# A nanobody against a putative nucleic acid-binding Zn ribbon protein

The target is a putative nucleic acid-binding Zn ribbon protein from Desulfobacterales.

Target sequence: MSRPRYRNEQFSHISDVLSALVGQLRRESHSDLSRIQQIWQSILDPVLAENSRPAALKNDVLLVHVASSTVTQQMRFLTPGVIEQINRVMGEGRIRRIHYKIGTVSSSADS

Starting nanobody, numbered sequentially: DVQLVESGGGLVQPGGSLRLSCAASGRTDSILIMGWFRQAPGKAREFVVAINLRGETEDAVSLEGRFTISRDNAKNTVYLQINSLRPEDTAVYYCASISVLRIFNVPGPSSYDYWGQGTLVTVSS

Predicted structure:
Amino acid sequence: MSRPRYRNEQFSHISDVLSALVGQLRRESHSDLSRIQQIWQSILDPVLAENSRPAALKNDVLLVHVASSTVTQQMRFLTPGVIEQINRVMGEGRIRRIHYKIGTVSSSADS
Amino acid sequence: DVQLVESGGGLVQPGGSLRLSCAASGRTDSILIMGWFRQAPGKAREFVVAINLRGETEDAVSLEGRFTISRDNAKNTVYLQINSLRPEDTAVYYCASISVLRIFNVPGPSSYDYWGQGTLVTVSS
């Protein structure tokens, strides 16, 4: 009597491929965030760049920490231009929206 | 580099209207914000209005909505519609653009990377 030898292996193969793909997407998002952080001071005024920091990237939404709600208000008119500049480096459509939150704006890399 | 050329200035009567044009050329895909400034004789250059990539506008409060900016992306051109012209609107009008977001001061001339040579608007008294 033969046993069904491929069912569990098929699900295992699909699970392995999905796990590898998720791992690759996470690494690409972390690399993309680092690249955006590297260009941040070159696309913004030094005062603005010192009071804001890209903190996370989830799919096509960039989280930017800002020092105060005043910085958020100042960024609103500029946001379409910031997205355009990022996407020129990262690829068309890479960032679709920026979410601002008061949070840490300093880089620990200085330590 | 971006080049900006204004046109449409001239002599008009009070209460009239005028439409200025600013044609952009060169690296126009680098432009993030376009705006209009003006400079009357003996005065500092003053902000009139700006437009961002989303089509949102920011204008000088003192101008009370008489100045409207619009953009034609197919022609890389922005327009300034000036209505209800007054003698105090007599000035050289400048088109300007931002390709690098350097300063949180869109009304400030130092925020703008490129400038046209200007077009004179004279409103007869």
């Amino acid at each position: 009597m033969s046993r069904p030898r491929y069912r569990n292996e098929q699900f295992s193969h699909i699970s392995d491929v999905l796990s590898a793909l998720v791992g690759q997407l996470r690494r690409e998002s972390h690399s993309d965030l680092s690249r955006i952080q590297q260009i941040w001071q070159s696309i913004l005024d030094p005062v603005l760049a010192e009071n804001s920091r890209p903190a996370a990237l989830k799919n096509d939404v960039l989280l930017v920490h800002v020092a105060s709600s005043t910085v958020t208000q100042q960024m609103r008119f500029l946001t379409p231009g910031v997205i355009e500049q990022i996407n020129r480096v990262m690829g068309e459509g890479r960032i679709r929206r920026i979410h601002y939150k008061i949070g840490t704006v300093s880089s620990s890399a200085d330590s | 580099d971006v080049q900006l050329v204004e046109s449409g200035g001239g002599l008009v009567q009070p209460g009239g209207s005028l439409r200025l044009s600013c044609a952009a050329s060169g690296r126009t895909d680098s432009i993030l914000i376009m705006g209009w400034f003006r400079q009357a004789p003996g005065k500092a250059r003053e902000f009139v209005v700006a437009i961002n990539l989303r089509g949102e506008t920011e204008d000088a409060v003192s101008l009370e909505g008489r100045f409207t900016i619009s953009r034609d992306n197919a022609k890389n051109t922005v327009y300034l519609q000036i209505n209800s012209l007054r003698p105090e609107d007599t000035a050289v009008y400048y088109c300007a653009s931002i390709s690098v977001l350097r300063i949180f001061n869109v009304p400030g001339p130092s925020s703008y990377d490129y400038w046209g040579q200007g077009t004179l608007v004279t409103v007869s008294s």

All structures and binding outcomes here come from computation, not measurement.

## CDR3 and CDR2

The first trial, I103R, is predicted to improve affinity over the starting design. The binder's Ile103 makes a backbone hydrogen bond to target Asp45, whereas Arg103 has no lasting contact. Binder Leu101 also loses its backbone bond to Asp45, but gains packing on target Gln85, while binder Phe104 gains target Leu78. The benefit may therefore be indirect. This variant becomes the parent, the best design so far, on which the next trial builds.

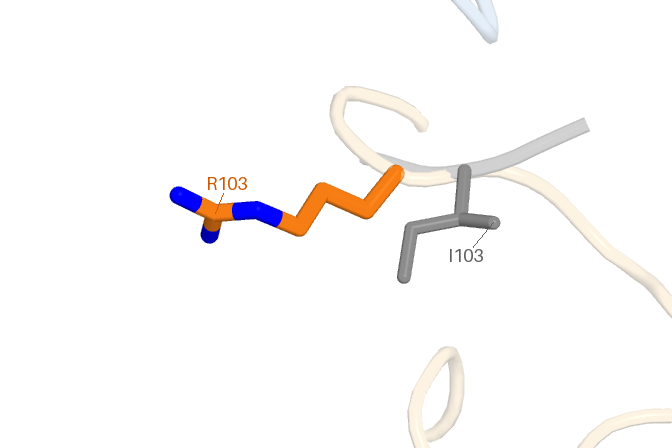
I103R, with the old binder overlaid on the new pose: old side chain gray, new orange, and target residues, blue in other close-ups, too distant to draw. In every panel, a dashed line is a polar contact in that particular model; a bond that most other predictions lack is treated as absent in the text.

Checked in silico, L53S looks like a downgrade. Leu53, in the binder's CDR2, lies against target Pro80 and Glu84; serine only grazes Pro80, and binder Asn52 loses its packing there too. Leu101 picks up target Ile43, but the small polar serine probably leaves too much helix surface uncovered.

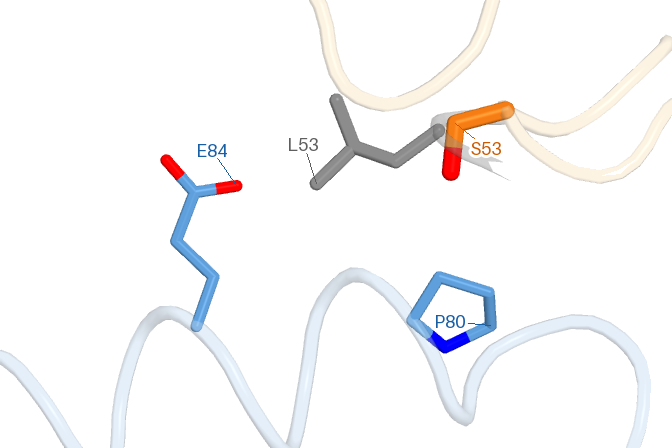
L53S beside target Pro80 and Glu84.

For I98V, the model gives greatly improved binding. Neither side chain at this CDR3 position keeps a target contact, yet binder Leu101 regains its backbone bond to target Asp45 and packs on Leu78. Removing a methylene group may let the loop settle differently. Val98 joins Arg103 in the parent.

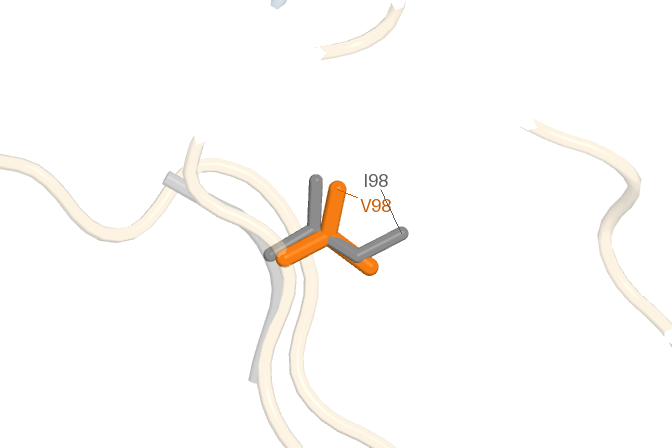
I98V, with no target residue near enough to draw.

## CDR1 and CDR3

According to the prediction, I33W+V100L binds far worse than the parent. In the binder, Ile33 of CDR1 rests on target Phe77, and Val100 of CDR3 brushes target Gln85. The variant cannot be placed reliably on the target. Both replacements add bulk, so crowding is plausible, but neither can be blamed individually.

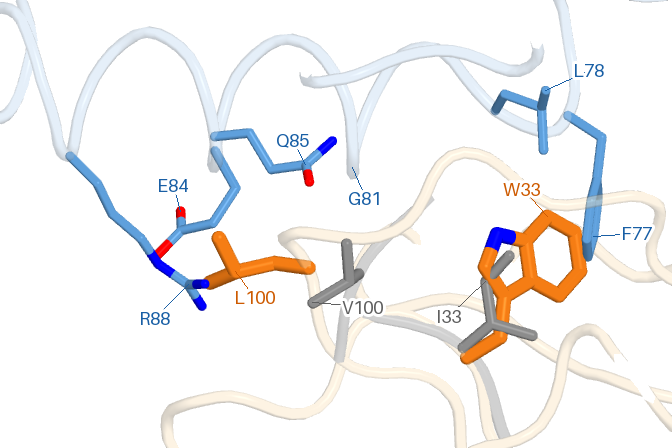
I33W+V100L overlaid on the parent's pose, near target Phe77, Leu78 and Gln85.

The expected effect of R103I is to reduce binding sharply. Binder Arg103 only skims target Asp45, and isoleucine skims Asp45, Leu48 and Leu78. These faint contacts do not explain so large a change, although arginine's positive charge may suit the acidic Asp45 nearby. The parent keeps Arg103.

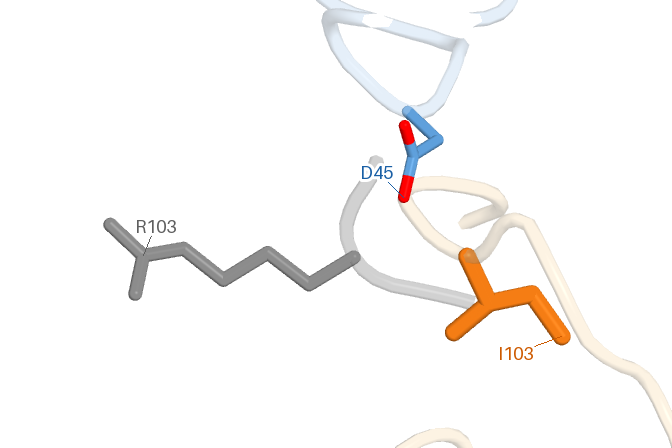
R103I beside target Asp45.

## The approach to the Phe77 helix

With E56P, predicted affinity declines steeply from the parent. Glu56, in the binder's CDR2, lightly touches target Arg76, Phe77 and Pro80; with proline, no dependable complex emerges. Proline restricts the backbone and lacks an amide hydrogen, so it may distort the loop that carries Asn52 and Leu53.

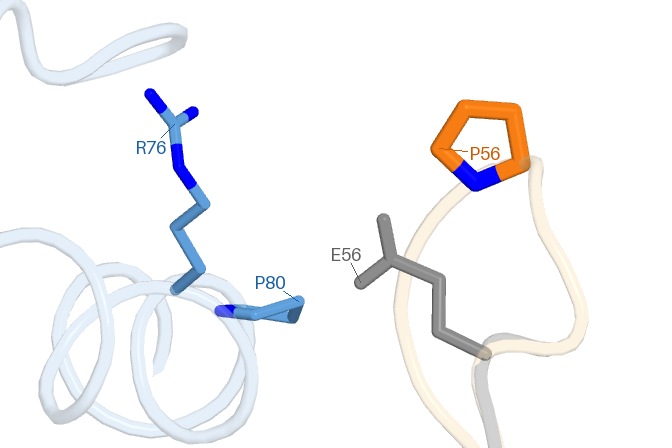
E56P overlaid on the parent's pose, near target Arg76 and Pro80.

In silico, S99T looks like a wash. Ser99, in the binder's CDR3, sits at the margin of target Gln85 and Arg88, and threonine just reaches Arg88. The extra methyl group apparently finds little to do, and serine stays.

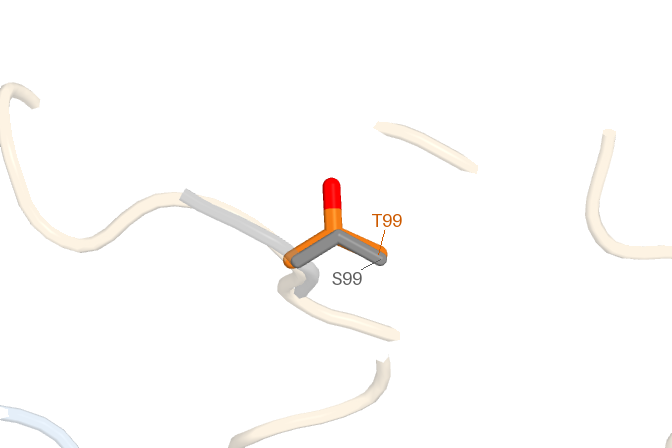
S99T, with no target residue near enough to draw.

The model reports severely impaired binding for N52Y. The binder's Asn52 hydrogen-bonds to the backbone of target Phe77 and packs against Phe77 and Pro80. The tyrosine variant has no trustworthy pose, perhaps because a large ring cannot fit where the short amide does.

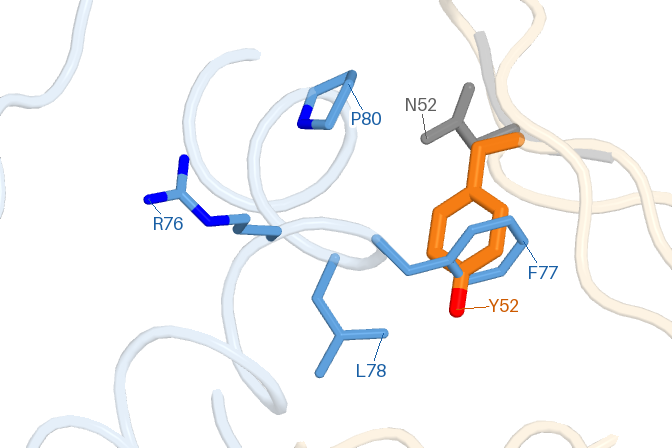
N52Y overlaid on the parent's pose, near target Arg76, Phe77, Leu78 and Pro80.

The N52Q variant is predicted to bind far worse than the parent, with its placement uncertain. Glutamine retains the amide that bonds to target Phe77, but extends it by one carbon. This suggests that reach matters here as well as chemistry.

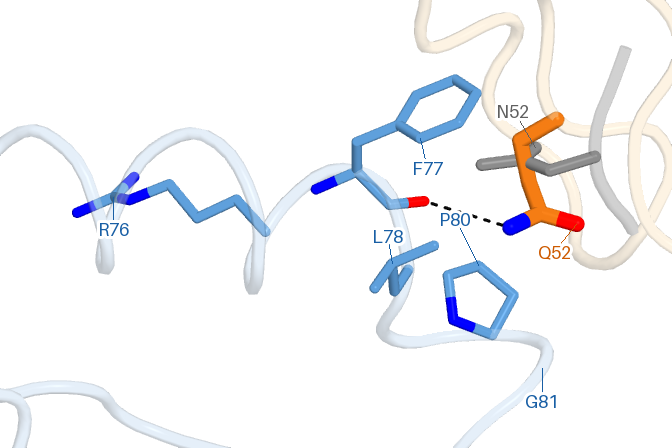
N52Q beside target Arg76, Phe77, Pro80 and Gly81.

What S99K does to computed binding is essentially nothing. Like threonine, lysine makes only glancing contact with target Arg88. Even a long, positive side chain seems tolerated at this peripheral binder position, but it is not carried forward.

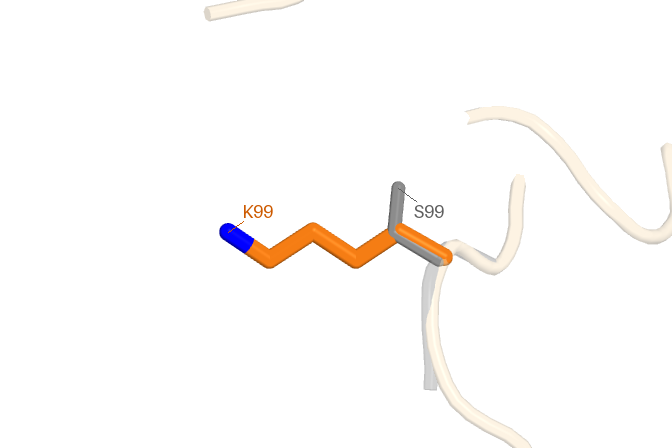
S99K, with no target residue near enough to draw.

For D29E+N52L, predicted affinity falls far below the parent's. Binder Asp29, in CDR1, makes a backbone hydrogen bond to target Arg88, and Asn52 bonds to target Phe77. The variant yields no credible complex. Leucine is close to asparagine in size, but its side chain cannot hydrogen-bond. That could suffice, though the contribution of Glu29 is unresolved.

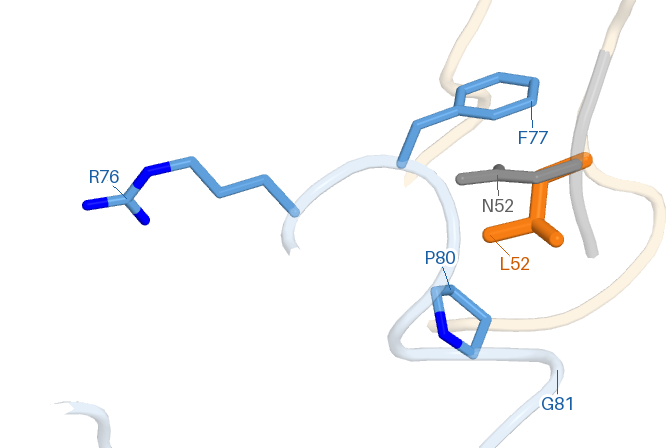
D29E+N52L overlaid on the parent's pose, showing position 52 near target Phe77 and Pro80.

## Around target Phe77

Checked computationally, I33A looks like a major downgrade. The binder's Ile33 packs on target Phe77, and with alanine the binding geometry becomes uncertain. A lone methyl group probably cannot supply the hydrophobic surface that the ring needs.

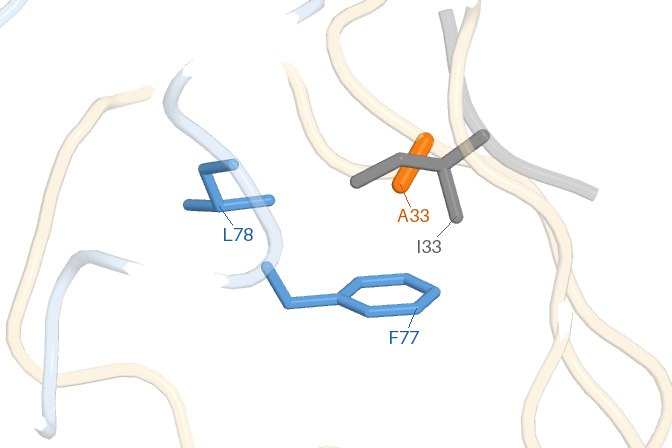
I33A beside target Phe77 and Leu78.

The model gives impaired binding for I33F+E58R. Both binder positions, in CDR1 and CDR2 respectively, pack on target Phe77 before and after. In CDR3, however, Leu101 loses its backbone bond to target Asp45 and its packing on Leu78. Either the larger ring or the charge reversal might shift the fit.

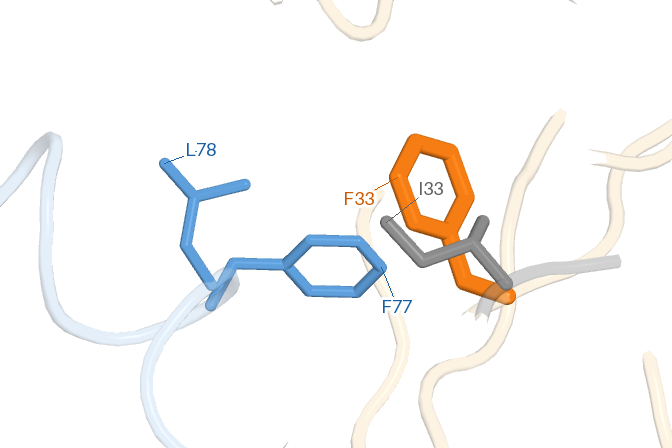
I33F+E58R, showing position 33 beside target Phe77 and Leu78.

## Target Gln41 to Pro46, and the neighboring helix

According to the prediction, L53S+R102G binds far worse than the parent. Binder Arg102, in CDR3, hydrogen-bonds to the backbones of target Gln41 and Asp45 and packs on Ser42. Glycine makes only backbone bonds, to Leu44 and Asp45. Binder Ser53 again gives up Glu84 and most contact with Pro80, Asn52 leaves Pro80, and Asp29 loses its bond to target Arg88. The drop exceeds that for L53S alone, hinting that the arginine matters, although that trial had a different parent.

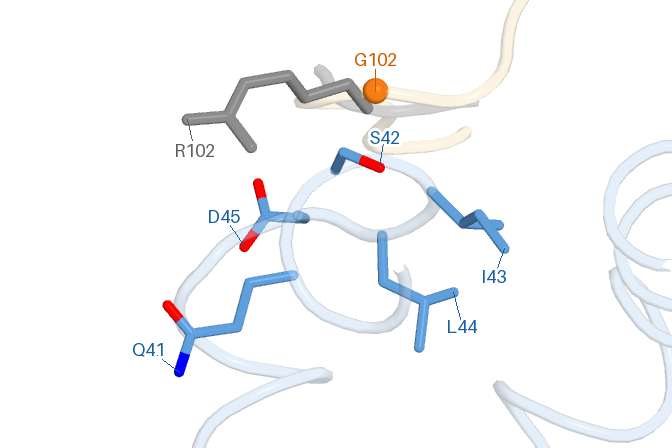
L53S+R102G, showing position 102 beside target Gln41 through Asp45.

The expected effect of N52K+R103H is a large reduction in binding. No reliable pose shows what becomes of binder Asn52's bond to target Phe77, or of Arg103's slight contact with target Asp45. Lysine is a likely culprit, given the other replacements at 52, but histidine is not tested alone.

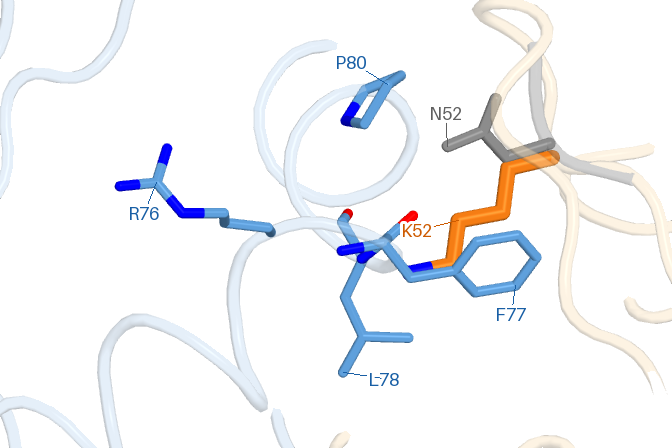
N52K+R103H overlaid on the parent's pose, showing position 52 near target Phe77 and Pro80.

With I33L+L53R, predicted affinity declines sharply. Binder Leu33 still packs on target Phe77, but Arg53 hardly reaches Pro80 and loses Glu84, despite their opposite charges. Binder Asn52 leaves Pro80, and Asp29 and Leu101 lose their backbone bonds to target Arg88 and Asp45 respectively, while binder Ser99 gains one to Arg88. The resemblance to L53S suggests that losing Leu53 contributes, though Leu33 may too.

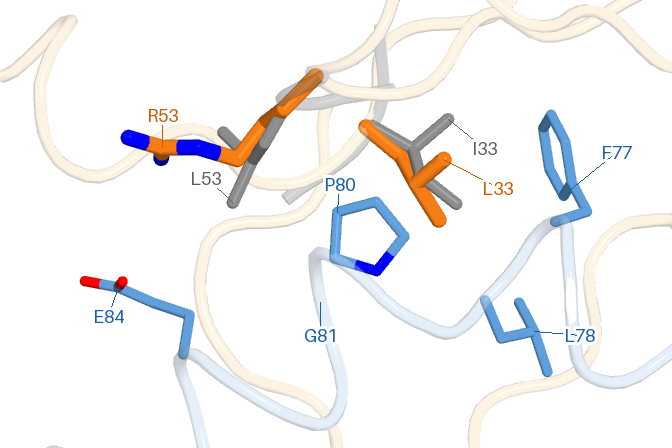
I33L+L53R beside target Phe77, Pro80 and Glu84.

In silico, E56D+R103Y looks like an upgrade. Binder Asp56 keeps the negative charge and light contact with target Phe77 and Pro80, but no longer reaches Arg76. Binder Tyr103 trades arginine's faint contact with target Asp45 for packing on Pro46. Aromatic rings often stack well on proline, a plausible source of the gain, but the two replacements are not separated. Both are kept.

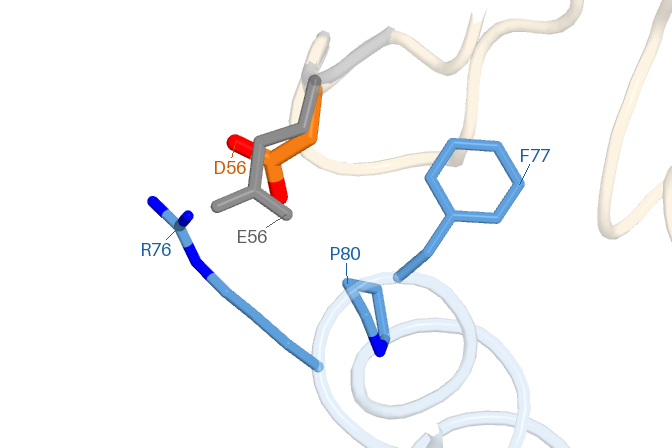
E56D+R103Y, showing position 56 near target Arg76, Phe77 and Pro80.

## The whole interface

The best design is the start with E56D+I98V+I103Y. It is predicted to bind far better than the start, and its interface is modelled with confidence.

Final sequence: DVQLVESGGGLVQPGGSLRLSCAASGRTDSILIMGWFRQAPGKAREFVVAINLRGDTEDAVSLEGRFTISRDNAKNTVYLQINSLRPEDTAVYYCASVSVLRYFNVPGPSSYDYWGQGTLVTVSS

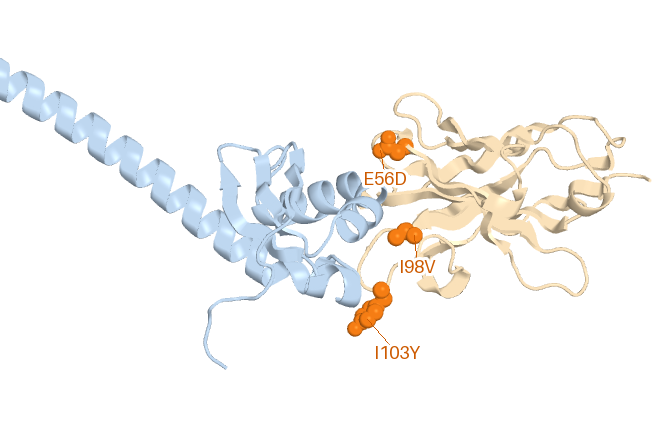
The final complex, target pale blue and binder pale orange, with side chains that differ from the start as orange spheres.

The predictions favor a close fit around target Phe77, which is surrounded by binder Ile33, Ala50, Asn52, Glu58 and Val106. Position 52 needs the short, hydrogen-bonding asparagine, and position 33 a medium-sized hydrophobic side chain, with isoleucine the best tried. Further along the target helix, the favored design uses leucines: binder Leu53 covers Pro80 and Glu84, while Leu32 and Leu101 meet Gly81 and Gln85. Binder Phe104 packs on target Leu78, and Asp29 makes a backbone bond to target Arg88.

In CDR3, the predictions favor valine at 98 and retaining Arg102 against target Gln41 and Ser42. At 103, arginine outperforms isoleucine, and tyrosine against target Pro46 does better still when paired with Asp56. Position 99 tolerates threonine or lysine without benefit.

The changes to avoid, on these predictions, are replacing Asn52, shrinking Ile33, and putting serine at 53 or proline at 56. Bulkier residues at 33, arginine at 53 and glycine at 102 are also suspect, though each appears only alongside another replacement.